The target is cysteine synthase from Bacillales.

Target sequence: MLSKWLTSLEENGVKVETVIEKTELVEGDILNGSVYVTSLTEDEEDKIDYISLLVLCEELDGEFSIIGKHSFQLVGGIRSKDGEIIPFEIIPDERWVCGKDEQLIFQTTVVFLDGVEIEEKGVITYSAME

Starting antibody Fv, numbered sequentially along each of VH and VL: VH: EVQLVQSGAEVKKPGASVKVSCKASGYTFTSYYIHWVRQAPGQGLEWIGGISPKFGYTVYRRKFQGRVTMTADTSTSTVYMELSSLRSEDTAVYYCARELGISALDVWGQGTLVTVSS VL: DVQVTQSPSSLSASVGDRVTITCRSSQSHNERIKNGNLSWYLHKPGKAPQLLIYEISKRASGVPDRFSGSGSGTDFTLTISSLQPEDFATYYCMQEVLGVITFGQGTKVEIK

All structures and effects on binding described here are computed, not measured.

Q: VH I102 rests against target I66, and VL R32 shares a backbone hydrogen bond with target F64. Are the replacements VH I102L and VL R32G harmful or helpful?

A: Harmful, by prediction, so the starting design remains the reference, the best so far on which each candidate builds. Leucine reaches target I66, I67 and K69, and glycine keeps the backbone bond. These contacts do not explain the decline.

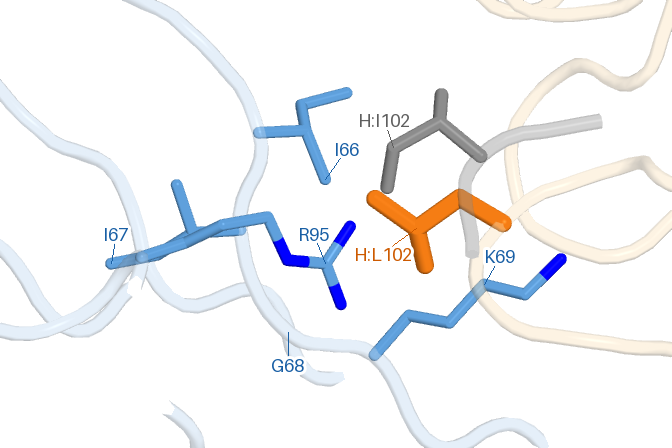
VH I102L near target I66, I67 and K69, with the old side chain gray, the new one orange and target residues blue. Only one of the repeated predictions is pictured each time, with dashes for its possible hydrogen bonds; the text follows the consensus of the predictions, so the two can differ.

Q: VH Y57 lies against target H70, F72, I86 and P87, hydrogen-bonding to P87's backbone. VL L98 touches target Y50, S52 and T109, and its backbone bonds to S71. Would VH Y57F with VL L98F help or hurt?

A: Hurt, the model suggests. VL F98 adds target L54, but VH F57 lacks the hydroxyl that bonded to P87, and VH Y33 loses its bond to target H70. The missing hydrogen bonds may outweigh the added contact.

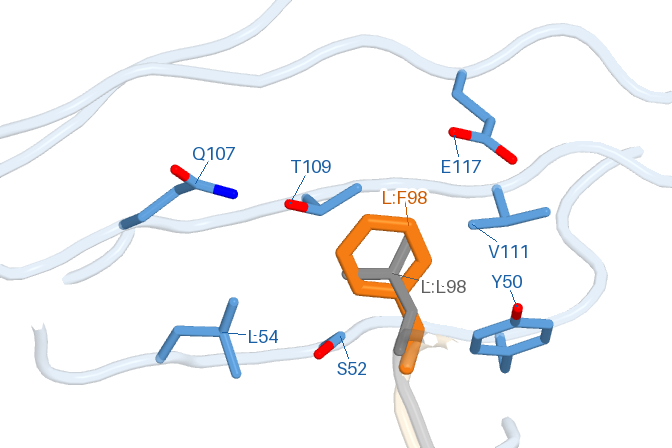
VL L98F beside target Y50, S52, L54 and T109.

Q: VH S52 grazes target H70, VL R32 bonds to target F64, and VL L98 sits against target Y50, S52 and T109. Is the binder improved by VH S52F, VL R32P and VL L98E?

A: It appears not; predicted binding worsens. Phenylalanine meets H70 and proline keeps the F64 bond, but VL E98 loses the bond to target S71 and approaches target E117. Repulsion between the two acids is one plausible cause.

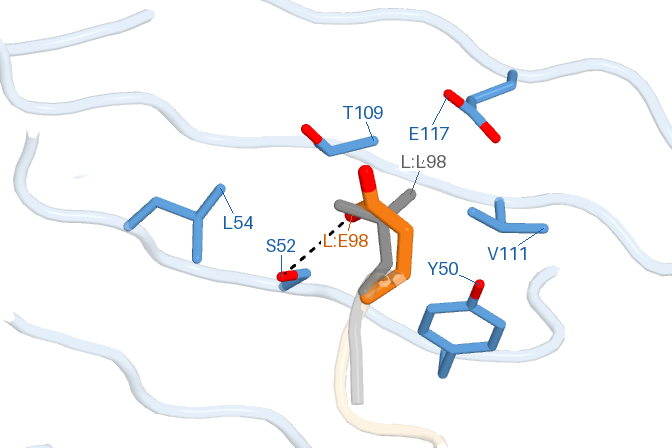
VL L98E near target Y50, T109 and E117.

Q: VL R32 and VL N35 bond to the target backbone at F64 and I66 respectively, and VL L98 bonds to target S71. Is combining VL R32Y, N35V and L98T harmful or helpful?

A: Harmful, according to the prediction. Threonine gains a hydrogen bond to target Y50, but all those earlier bonds vanish, probably loosening both VL loops.

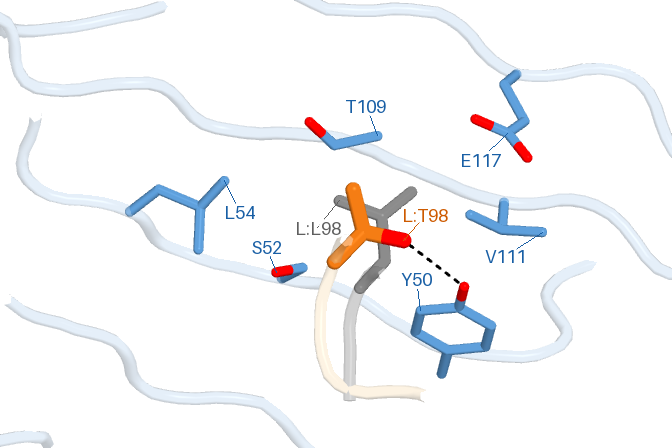
VL L98T with target Y50, S52 and T109.

Q: VH T58 and VL R32 pair with the backbones of target Q73 and F64 respectively, while VH E99 forms a salt bridge with target K69. Would VH T58F, VH E99N and VL R32I help or hurt?

A: Hurt, and by a large predicted margin. Both backbone bonds survive with added side-chain contact, but VH N99 has no stable partner. Losing the charge pair with K69 is the likeliest cause, though it is not tested alone.

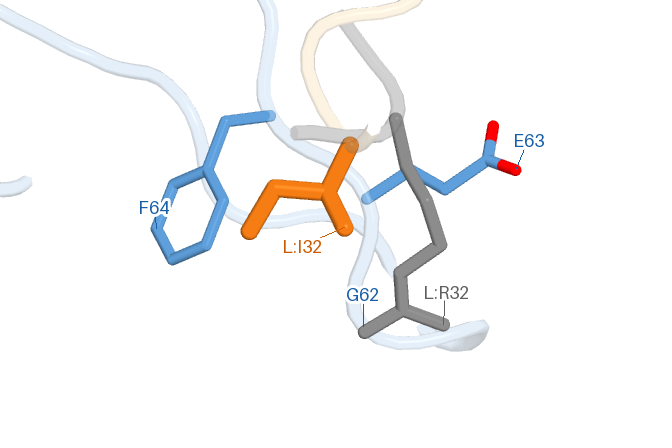
VL R32I beside target G62, E63 and F64.

Q: VL R32 holds target F64 through its backbone, while VL N37 has no lasting contact. Is the binder improved by VL R32N with VL N37L?

A: It appears not; the prediction hardly moves. Leucine skims target I66, and asparagine preserves the F64 bond, which needs no arginine side chain.

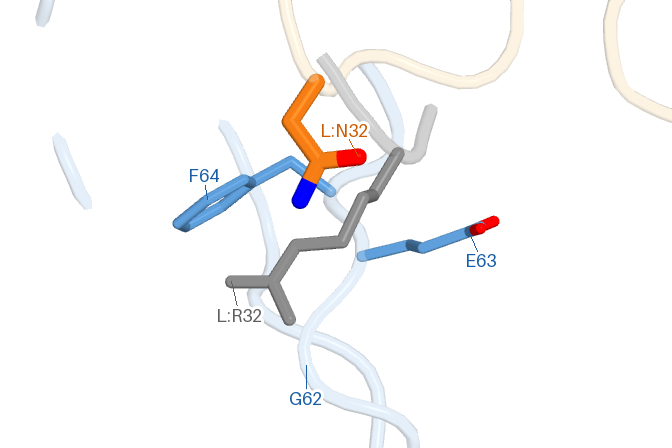
VL R32N near target G62, E63 and F64.

Q: VL L98, in CDR-L3, nestles against target Y50, S52 and T109. Is VL L98M alone harmful or helpful?

A: Harmful, as modelled. Methionine keeps those neighbours but loses the backbone bond to target S71. Leucine's particular shape may seat the loop better than a flexible chain of similar size.

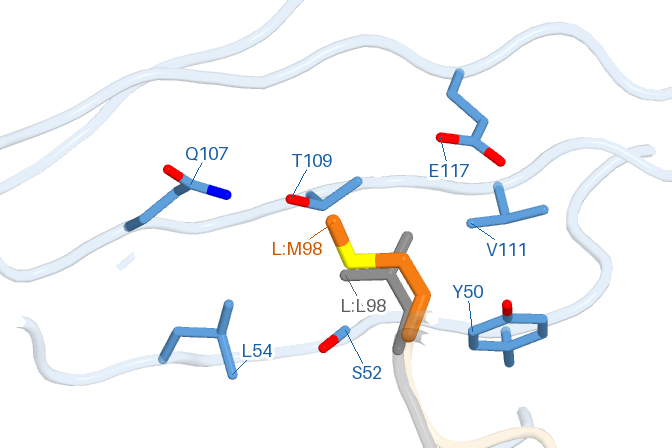
VL L98M among target Y50, S52 and T109.

Q: VL G36, in CDR-L1, makes no consistent contact with the target. Would VL G36D help or hurt?

A: Neither, really, in the model. Aspartate only brushes target I66, and its charge seems to find no partner.

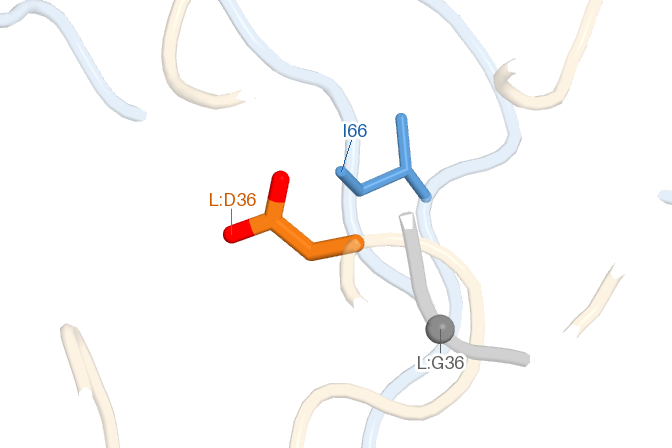
VL G36D beside target I66.

Q: VL N37 has no regular partner on the target. Is the binder improved by VL N37L alone?

A: It appears not; computed binding stays about level. Leucine now leans on target I66, but that hydrophobic contact seems insufficient here. The starting design is still the reference.

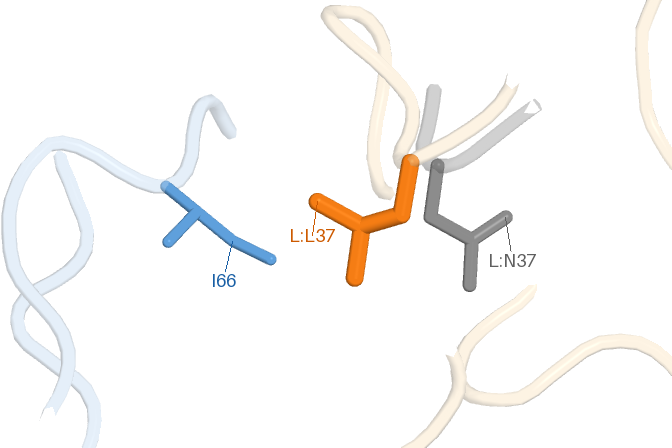
VL N37L next to target I66.

Q: VH F55, in CDR-H2, lies across target P87, F88 and E89. Is VH F55I harmful or helpful?

A: Harmful to predicted binding. Isoleucine makes only glancing contact with target H70, P87 and F88. The broad aromatic ring probably covers this stretch in a way the shorter, branched side chain cannot.

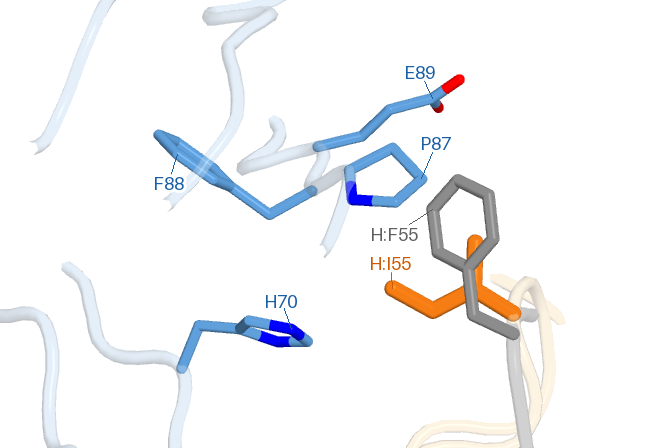
VH F55I near target H70, P87, F88 and E89.

Q: In the same loop, VH S52 just reaches target H70, while VH Y57 covers target H70, F72, I86 and P87. Would VH S52D and VH Y57Q help or hurt?

A: Help, the prediction says, and both enter the reference. Aspartate settles against H70. Glutamine hydrogen-bonds to H70 while retaining the P87 backbone bond and contact with F72 and I86. A better polar fit around the histidine may explain the pair's gain.

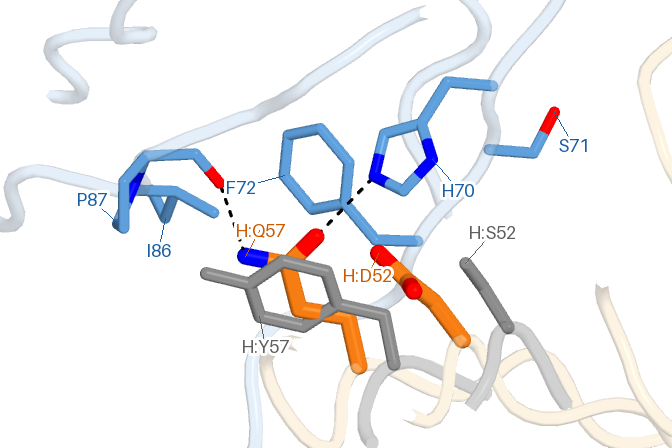
VH Y57Q and VH S52D beside target H70, F72, I86 and P87.

Q: VH D52 rests on target H70, and VL N35 touches target S65 and I66, bonding to the latter's backbone. Is the binder improved by VH D52N with VL N35L?

A: It appears not; modelled binding is much the same. Asparagine adds a hydrogen bond to H70, while leucine loses its hold on the target. The gain and loss may cancel, or both may matter little.

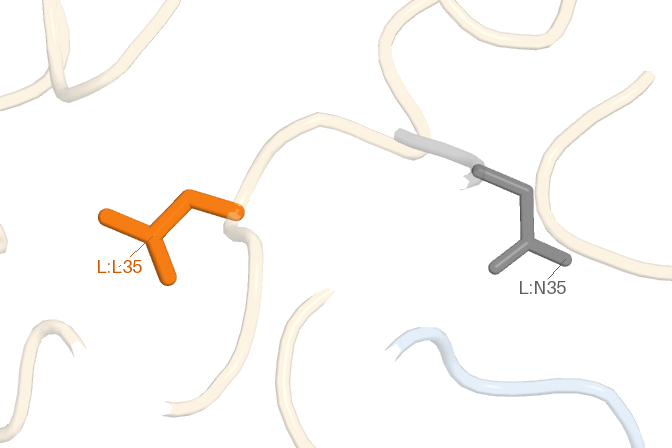
VL N35L, with the old binder laid onto the new pose and no target residue close enough to draw.

Q: VH Q57 hydrogen-bonds to target H70 and the backbone of P87, and touches F72 and I86. Is VH Q57M harmful or helpful?

A: Harmful, as computed. Methionine stays against F72 and I86 but makes neither hydrogen bond. Since the two side chains are similar in length, this single replacement suggests that glutamine's amide, which can both donate and accept hydrogen bonds, is what matters.

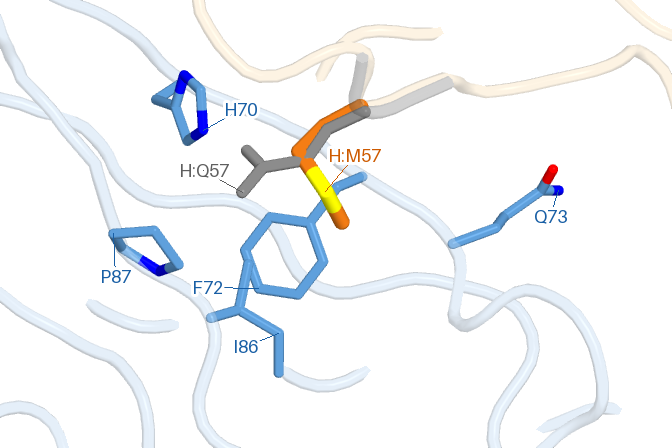
VH Q57M among target H70, F72, I86 and P87.

Q: VL E31, in CDR-L1, has no persistent contact with the target. Would VL E31K help or hurt?

A: Help, in the prediction, and it joins VH S52D and Y57Q in the reference. Lysine finds no partner either. VH I102 gains target G68 and VL L98 gains target L54, while VL N35 lets go of target S65 and I66, so the contacts give no clear explanation. Reversing the charge may suit a loop that faces the acidic target residues E59, D61 and E63.

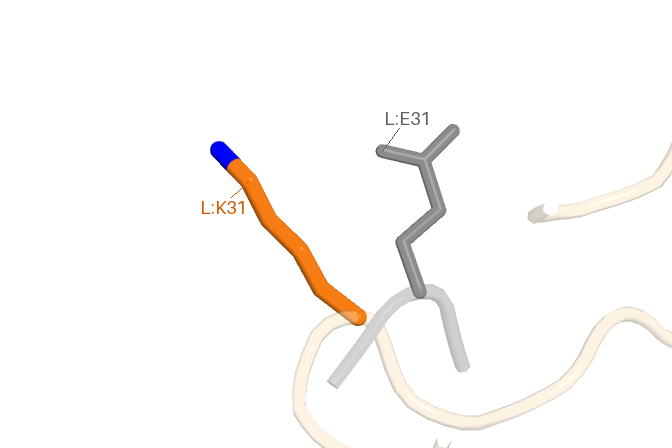
VL E31K, with no target residue near enough to be shown.

Q: VH Y33, in CDR-H1, bonds to target H70 and the backbone of S71. VH I102, in CDR-H3, lies along target I66 to K69. Is the binder improved by VH Y33E with VH I102F?

A: It appears not; binding is expected to weaken. Glutamate trades tyrosine's contacts for a salt bridge with target K69, and phenylalanine leaves the strand, merely grazing target R95. The new charge pair probably cannot repay the losses at both positions.

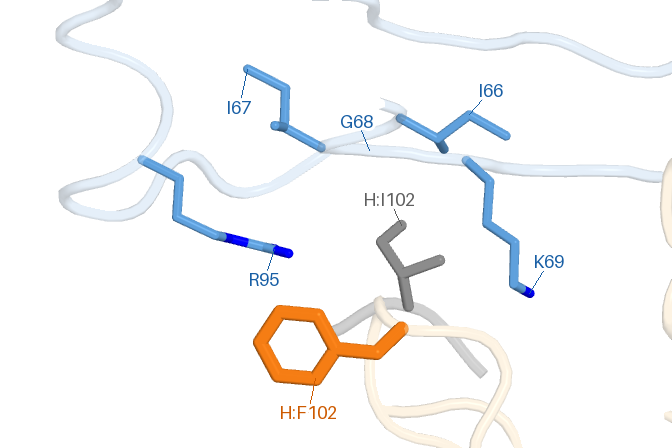
VH I102F with target I66, I67, G68, K69 and R95.

Q: VH D52 touches target H70, VL N37 has no settled contact, and VL E96 forms a salt bridge with target K69. Are VH D52H, VL N37L and VL E96D harmful or helpful?

A: Helpful, by prediction, and all three enter the reference. Histidine stays against H70, the shorter aspartate keeps the salt bridge, and leucine meets both I66 and K69 on the target. A shorter acid may leave leucine room beside the lysine. VL N37L was neutral alone, and no single replacement can be credited.

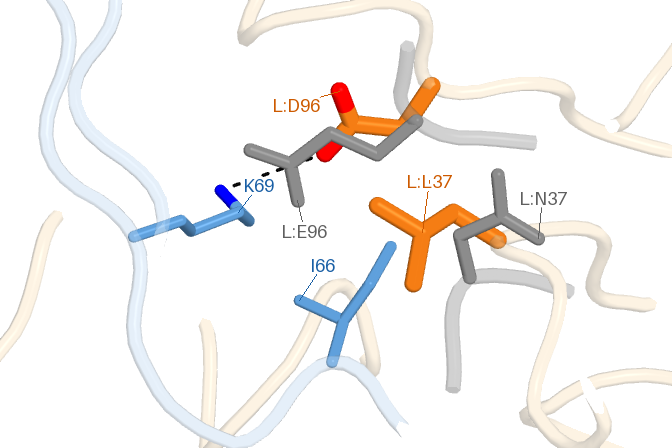
VL E96D and VL N37L beside target I66 and K69.

That candidate is the best overall, with far better predicted binding than the start. It carries VH S52H and Y57Q, and VL E31K, N37L and E96D.

Final sequence: VH: EVQLVQSGAEVKKPGASVKVSCKASGYTFTSYYIHWVRQAPGQGLEWIGGIHPKFGQTVYRRKFQGRVTMTADTSTSTVYMELSSLRSEDTAVYYCARELGISALDVWGQGTLVTVSS VL: DVQVTQSPSSLSASVGDRVTITCRSSQSHNKRIKNGLLSWYLHKPGKAPQLLIYEISKRASGVPDRFSGSGSGTDFTLTISSLQPEDFATYYCMQDVLGVITFGQGTKVEIK

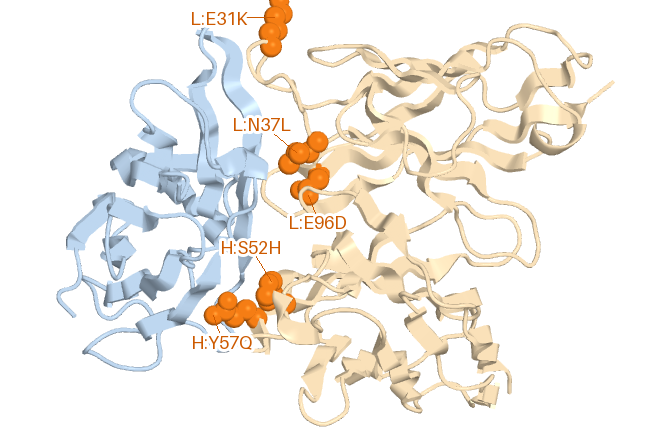
The whole final complex, with the target pale blue, the binder pale orange and side chains that differ from the start as orange spheres.

The predictions favor a binder centred on target K69 and H70. Acids at VH 99 and VL 96 pair with the lysine, with VH I102 and VL L37 supplying hydrophobic contact alongside. VH Y33, H52 and Q57 surround the histidine, and VH 57 does best with a side chain that can hydrogen-bond to both H70 and the backbone of target P87. On the flanks, they favor an aromatic ring at VH 55, leucine at VL 98, and lysine over glutamate at VL 31.

They disfavor purely hydrophobic side chains at VH 57, isoleucine at VH 55 and methionine at VL 98. Less certainly, because these came with other replacements, they argue against removing the charge at VH 99, changing VH Y33 or I102, and putting phenylalanine, threonine or glutamate at VL 98.